# Minibinder variants against aminoglycoside nucleotidyltransferase

The starting design is a 79-residue minibinder with four helices, the third of which lies against the target, an aminoglycoside nucleotidyltransferase.

Starting design: RELTAEERELAAEAEELIAEARELLANPEASDAEIEEFFRRLRRFLKRSRHGKHFWRRIYIRIYRSPRLRAFKYAIYFR

Target: MVNITDVKQILQLAIDAEIKVFLDGGWGVDALLGHQSRVHNDIDIFVEKKDYQNFIEIMKANDFYEIKMEYTTLNHTVWKDAKNRIVDLHCFEYTGEGEILYEGDNFPVETFSGKGKIEEIEVSCIEPYSQVMFHLGYEFDENDVHDVKLLCETFHIEIPNEYR

In silico complex, binder last:
Amino acid sequence: MVNITDVKQILQLAIDAEIKVFLDGGWGVDALLGHQSRVHNDIDIFVEKKDYQNFIEIMKANDFYEIKMEYTTLNHTVWKDAKNRIVDLHCFEYTGEGEILYEGDNFPVETFSGKGKIEEIEVSCIEPYSQVMFHLGYEFDENDVHDVKLLCETFHIEIPNEYR
Amino acid sequence: RELTAEERELAAEAEELIAEARELLANPEASDAEIEEFFRRLRRFLKRSRHGKHFWRRIYIRIYRSPRLRAFKYAIYFR
């Protein structure tokens, strides 16, 4: 379980270390909305490659340890602590041509143009349209439906046929 | 922790699916049957994995960069 106080603590660690982070996933959706809309089990974070190892050292210094998952890669690692707080960490790099590189694919830099808030803390996010697109194609659950419907309603995005 | 044998098999299958998506995207001569078989395997894989959406992000963008692959995904998933 990662509650709003946990998110603020993790964001503050990044701020104190001068590491820019980008919220993805469920907490990324709630940050775009400006309030918590549901319970979250994890927090999804993108960090630029130049800061990735330093962020990992911060996680270790705060008693998080890596849990290998079947989807773990060099650029997608999962961190857990004794309170079962889960940080899903993604590494990306800027290509210098208006794109980012993540897991061998290029995305427009606009993917990271979302602006959100976790209470008083301003935070960068995956922007709303990209969030909706990232919910397509897999077997979705109640949380996916919740997030997609809120995003589409709030940001005036046409709801995908899969979610109707 | 160490991955179970099942988890290692899922990881290997995911890498195969990612490689196949890249090949299909790069091959305008890929047959309808090849693409349809790819999507049937992908759907089965995603149903077997409790964490299918974490793999999907790595596969999804390749599909959505190709109008042809998107059309097959739609036809198979939303018939």
């Amino acid at each position: 379980m990662v509650n709003i106080t946990d998110v603020k603590q993790i964001l503050q660690l990044a701020i104190d270390a001068e590491i820019k982070v980008f919220l993805d996933g469920g907490w990324g959706v709630d940050a775009l909305l400006g309030h918590q809309s549901r319970v979250h089990n994890d927090i999804d974070i993108f960090v630029e490659k130049k800061d990735y190892q330093n962020f990992i050292e911060i996680m270790k210094a705060n008693d998080f340890y890596e849990i290998k998952m079947e989807y773990t890669t060099l650029n997608h690692t999962v961190w857990k602590d004794a309170k079962n707080r889960i940080v899903d960490l993604h590494c990306f790099e800027y290509t210098g041509e208006g794109e980012i590189l993540y897991e061998g694919d290029n995305f427009p830099v606009e993917t990271f143009s979302g602006k959100g808030k976790i209470e008083e803390i301003e935070v960068s996010c995956i922007e709303p349209y990209s969030q909706v697109m990232f919910h397509l194609g897999y077997e979705f659950d109640e949380n996916d439906v919740h997030d997609v419907k809120l995003l589409c309603e709030t940001f005036h995005i046409e709801i995908p046929n899969e979610y109707r | 922790r160490e991955l179970t044998a099942e988890e290692r098999e899922l990881a290997a299958e995911a890498e195969e699916l990612i490689a196949e998506a890249r090949e299909l995207l790069a091959n305008p001569e890929a047959s309808d049957a090849e693409i349809e078989e790819f999507f049937r395997r992908l759907r089965r894989f995603l149903k077997r994995s409790r964490h299918g959406k974490h793999f999907w992000r790595r596969i999804y963008i390749r599909i959505y960069r190709s109008p042809r692959l998107r059309a097959f995904k739609y036809a198979i998933y939303f018939r």

Along helix 3, binder Phe55 rests on target Glu70 and Tyr71, binder Trp56 and Tyr60 cover parts of the target's Met133–Tyr138 stretch, and binder Ile61 meets target Asp105 and Phe107. The binder's N-terminus follows the target's Ile67–Glu70 loop, while helix 4 reaches target Gly137 and Glu162.

All structures and outcomes here come from computational prediction and scoring, with nothing measured in a lab. Each mutant is built on, and compared with, the best design so far, called the working design. Mutations are always in the binder.

## Phe55Lys

Phe55 lies against target Glu70 and Tyr71. With lysine here, the mutant is expected to be a weaker binder and is set aside. It cannot be placed reliably on the target, so its contacts are unknown, but a flexible, charged chain is plausibly a poor substitute for a flat ring.

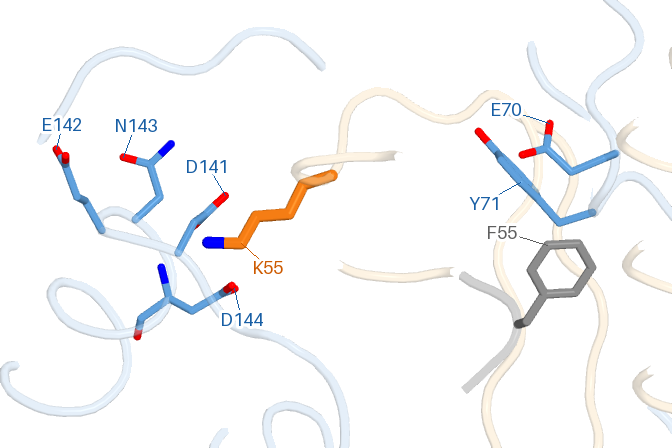
Phe55Lys overlaid on the earlier pose near target Glu70 and Tyr71, with the old side chain gray, the new one orange and target residues blue. Only one of the repeated predictions is pictured each time, with dashes for its possible hydrogen bonds; the text goes by what most predictions agree on, which may be fewer bonds.

## Arg1Gln + Phe55Trp

Arg1 touches target Ile67 and hydrogen-bonds to the backbone of target Lys68, while Phe55 sits on target Glu70 and Tyr71. The pair is predicted to stabilize the complex greatly, and this mutant becomes the working design. Both new residues keep those partners, and Gln1 also leans on target Lys68. Tryptophan's broader ring may cover the loop better, though neither mutation is tested alone.

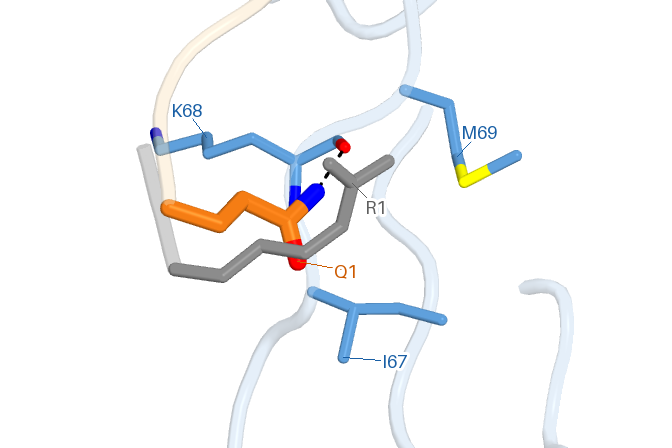
Arg1Gln beside target Ile67, Lys68 and Met69.

## Glu7Met + Arg62Val

Glu7, in helix 1, sits close to the like charge of target Glu70, and Arg62, in helix 3, forms a salt bridge with target Asp105. This mutant is superior by the score, so both mutations carry forward. Met7 contacts target Met69 and Glu70. Val62 only grazes target Asp105, which now pairs with binder Arg22. Either relief of repulsion or the rearranged salt bridge could contribute.

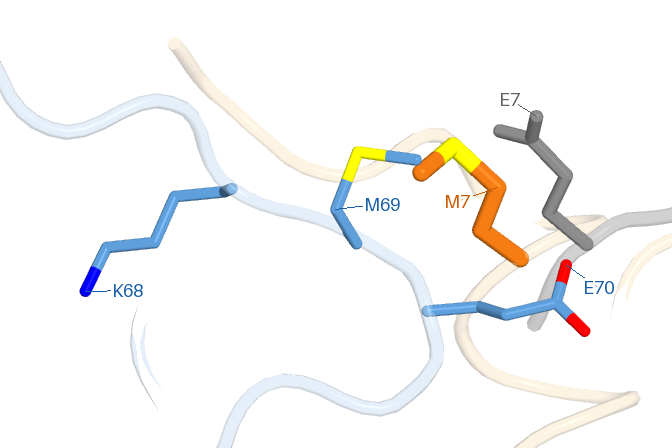
Glu7Met with target Lys68, Met69 and Glu70.

## Leu10Tyr + Tyr60Met

Leu10, in helix 1, touches target Glu70, and Tyr60 rests on target Met133 and Phe134. A much weaker binder is expected, and the working design stands. Tyr10 still meets target Glu70, but Met60 retains only target Phe134. Losing aromatic cover of this hydrophobic patch is a likely cost, although the bulkier Tyr10 may share the blame.

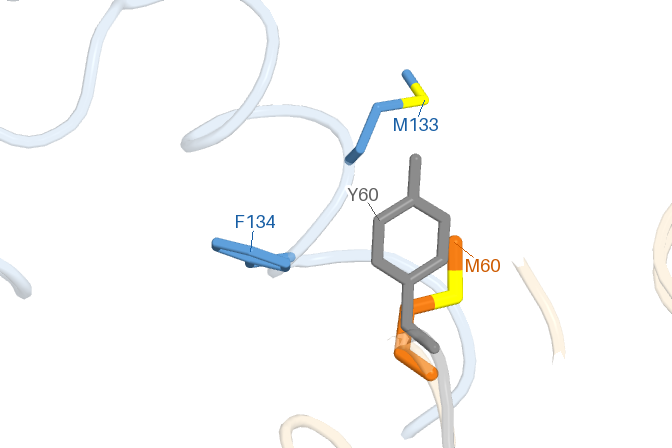
Tyr60Met with target Met133 and Phe134.

## Val62Tyr + Phe78Trp

Val62 scarcely reaches target Asp105, and Phe78, in helix 4, lies on target Glu162. By the score the mutant is far inferior, and it is dropped. Tyr62 hydrogen-bonds to target Asp105 and Trp78 adds target Asn161, yet binder Lys53 loses a salt bridge to target Asp144. The larger rings may shift the binder at the expense of contacts elsewhere.

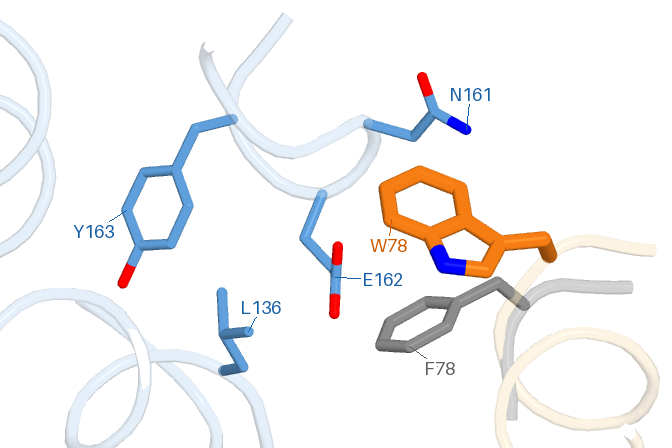
Phe78Trp near target Leu136, Asn161 and Glu162.

## Ile61Phe

Ile61 nestles among target Tyr102, Asp105 and Phe107. Phenylalanine is predicted to destabilize the complex, so isoleucine stays. The ring keeps both aromatic neighbors and trades target Asp105 for Phe134. That exchange does not explain the result, though a rigid ring may fit this site less comfortably than an aliphatic chain.

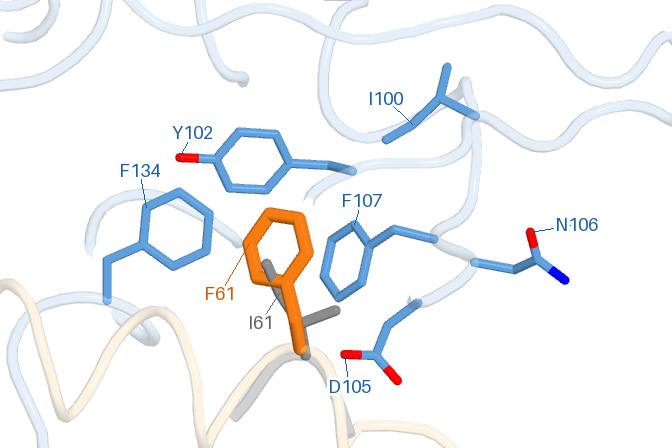
Ile61Phe among target Tyr102, Asp105, Phe107 and Phe134.

## Lys53Arg + Tyr64Trp

In helix 3, Lys53 hydrogen-bonds to target His135, touches target Tyr138 and pairs with target Asp144, while Tyr64 lies on target Phe107 and Pro108. The mutant is about level by the score and is not adopted. Arg53 gives up target His135 and moves its salt bridge to target Asp44. Trp64 keeps its neighbors and adds a hydrogen bond to the backbone of target Asn106. Gains and losses may cancel.

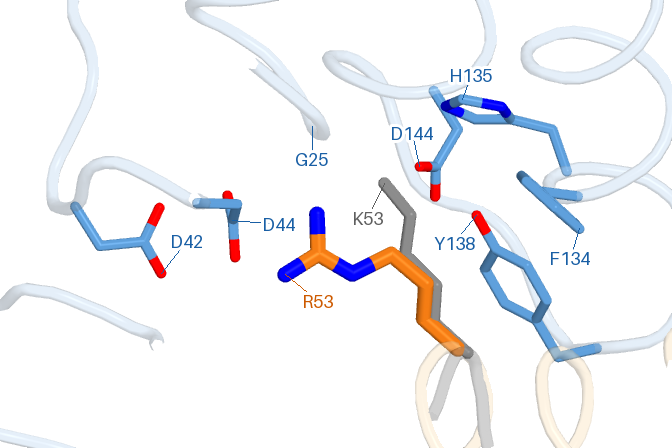
Lys53Arg with target Asp44, His135, Tyr138 and Asp144.

## Leu3Phe + Gly52Tyr

Leu3, in the N-terminal loop, contacts target Lys68 and Met69, and Gly52, at the start of helix 3, just brushes target Tyr138. Together the mutations are predicted to destabilize the complex severely, and neither is kept. No dependable binding arrangement emerges. Crowding is possible, since both add bulk, but there are no trustworthy contacts to confirm it.

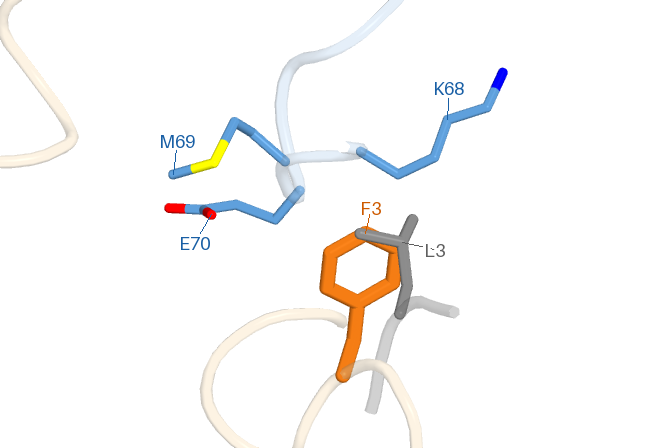
Leu3Phe beside target Lys68, Met69 and Glu70.

## Met7Glu + Leu10Thr

Met7 touches target Met69 and Glu70, and Leu10 also meets that glutamate. The mutant is expected to be a stronger binder and takes over as the working design. Both new residues contact target Glu70, while binder Gln1 and Leu3 regain packing against target Lys68 and Glu70, respectively. The restored like charge at position 7 is evidently tolerable, which casts doubt on repulsion as the reason for the earlier gain. The smaller Thr10 may let the N-terminus settle closer.

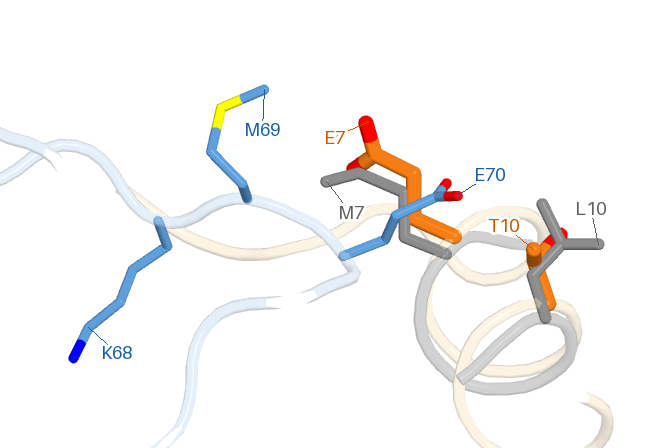
Met7Glu + Leu10Thr along target Lys68, Met69 and Glu70.

## Gly52Tyr + Phe78Asn

Gly52 makes glancing contact with target Tyr138, and Phe78 rests on target Glu162. The result is inferior by the score and is discarded. Tyr52 lies against target Tyr138 and hydrogen-bonds to the backbone of target Glu139, while Asn78 stays on target Glu162. Binder Trp56, however, slips from target Met133 and Phe134 toward Leu136, which may outweigh the added contacts.

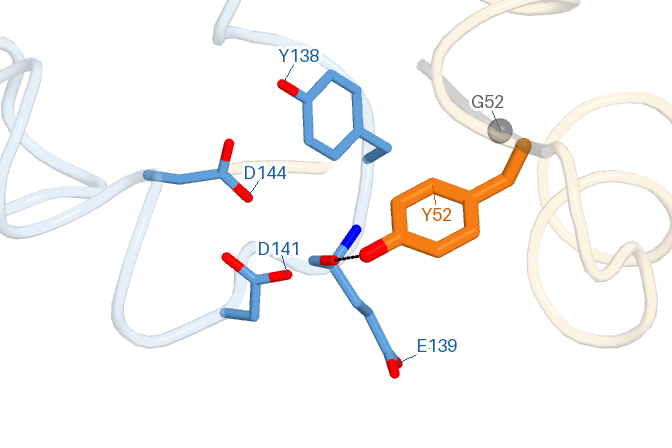
Gly52Tyr near target Tyr138, Glu139, Asp141 and Asp144.

## His54Glu + Ile61Met

His54, in helix 3, hydrogen-bonds to target Tyr71 and touches target His76, while Ile61 contacts target Tyr102, Asp105 and Phe107. Predicted stability is essentially unchanged, and the working design stays. Glu54 keeps only its packing on target Tyr71 and approaches the like charge of target Asp88. Met61 has the same partners that Phe61 had, so its flexibility may suit the site better, although the paired mutation clouds the comparison.

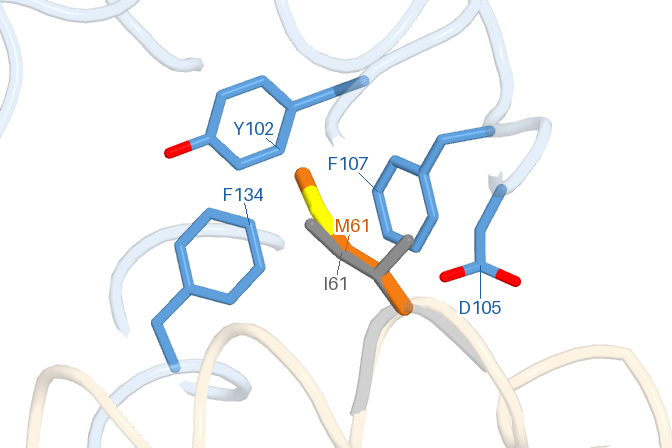
Ile61Met among target Tyr102, Asp105, Phe107 and Phe134.

## Trp56Leu + Tyr60Phe

Trp56 hydrogen-bonds to the backbone of target Met133 and spans target Phe134, Gly137 and Tyr138. Tyr60 covers target Phe107, Met133 and Phe134. This mutant is expected to be a far weaker binder and is rejected. Leu56 reaches only target Tyr138, and Phe60 only target Gly137. Both have left the hydrophobic patch, and leucine's side chain cannot donate a hydrogen bond, so the center of the interface probably loosens.

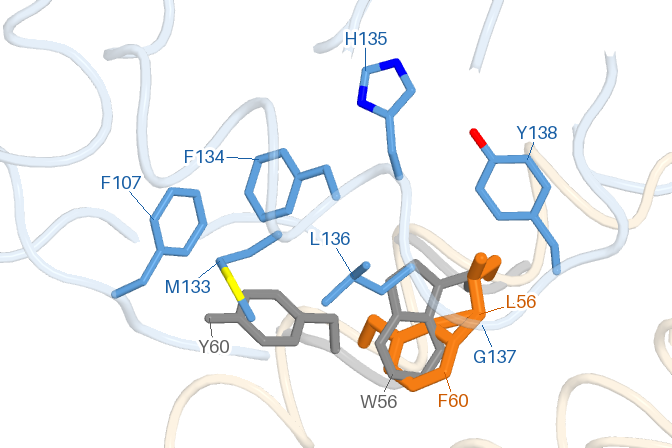
Trp56Leu + Tyr60Phe with target Phe107 and the Met133–Tyr138 stretch.

## Lys73Val

Lys73 hydrogen-bonds to the backbone of target Leu136 and forms a salt bridge with target Glu162. Valine at this helix 4 position is predicted to stabilize the complex and is retained. Val73 only skims target Met133 and Leu136, but binder Arg43 now pairs with target Glu162, and binder Leu46 settles on target Gly137 and Tyr138. The benefit may be indirect, with a short nonpolar side chain letting helix 2 seat better.

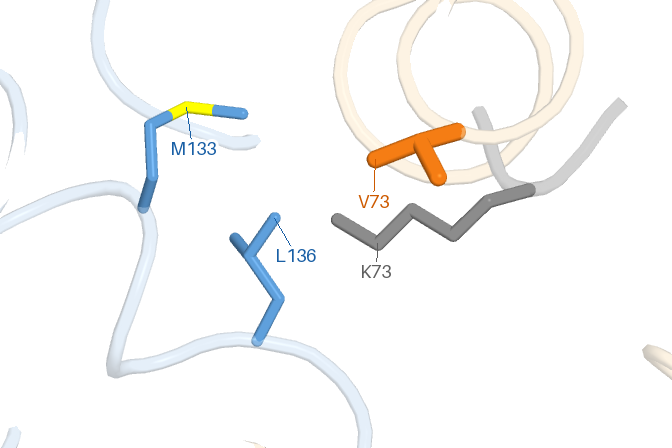
Lys73Val near target Met133 and Leu136, with the old binder overlaid on the new pose.

## Lys47Leu

Lys47, in helix 2, rests on target Tyr138, hydrogen-bonds to its backbone and pairs with target Glu162. The mutant is expected to bind about equally well, and lysine stays. Leu47 lies against target Tyr138 and Glu139, so nonpolar packing may make up for the lost polar interactions.

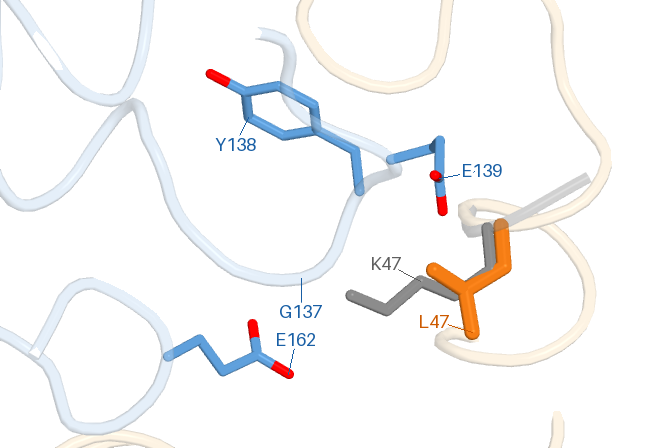
Lys47Leu with target Tyr138, Glu139 and Glu162.

## Lys53Arg + Val62Ile

Lys53 engages target His135, Tyr138 and Asp144, while Val62 has minimal contact with target Asp105. The score hardly separates this mutant from the working design, which is kept. Arg53 again switches to target Asp44, and Ile62 makes fuller contact with target Asp105. Either positive side chain at position 53 seems able to find an acidic partner.

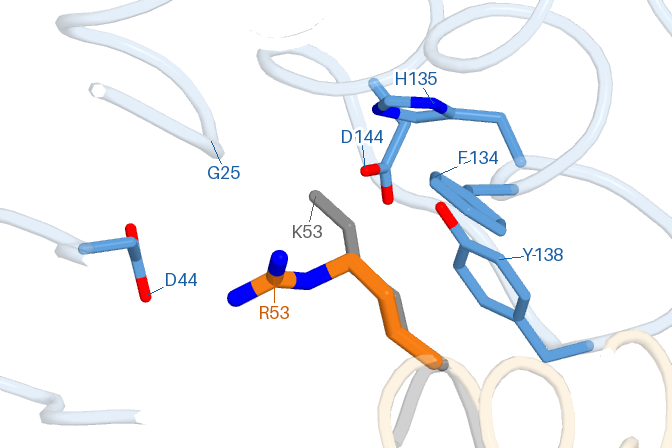
Lys53Arg near target Asp44, His135, Tyr138 and Asp144.

## Arg1Gln + Leu10Thr + Phe55Trp + Arg62Val + Lys73Val

The best design of the series carries these five mutations and is expected to be a much stronger binder than the start. Its interface is predicted with confidence.

Final design: QELTAEERETAAEAEELIAEARELLANPEASDAEIEEFFRRLRRFLKRSRHGKHWWRRIYIVIYRSPRLRAFVYAIYFR

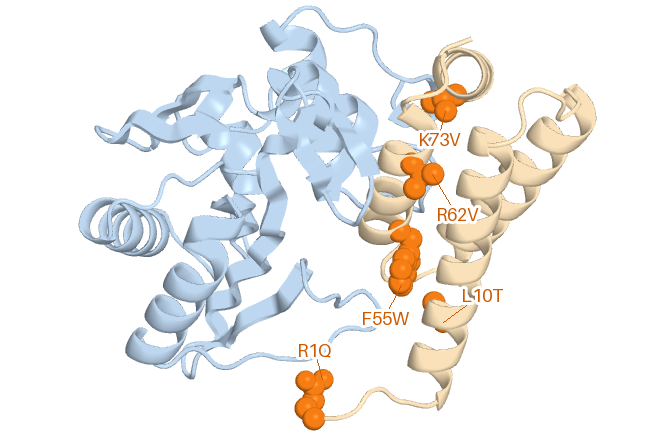
The final complex, with the target pale blue, the binder pale orange and side chains that differ from the start as orange spheres.

## What the predictions favor

Helix 3 carries the interface. The predictions favor a large aromatic at binder position 55, against target Glu70 and Tyr71, and the binder's Trp56 and Tyr60 together over the patch around target Met133 and Phe134. Position 61 suits an aliphatic chain beside target Tyr102 and Phe107.

Around this core, positive side chains meet an acidic surface: binder Arg22 and Arg65 pair with target Asp105, binder Arg57 with target Asp24, and binder Arg43 with target Glu162. Position 53 appears to accept lysine or arginine. Not every salt bridge is needed, however, since position 73 does better with valine, position 62 accommodates it, and position 47 tolerates leucine.

The predictions argue against lysine at binder position 55, phenylalanine at 61, and replacing Trp56 and Tyr60 with smaller residues. New or larger rings at positions 3, 10, 52, 62 and 78 also warrant caution: each appears only in paired mutations, but all those mutants are predicted to bind more weakly, even where the ring adds contacts.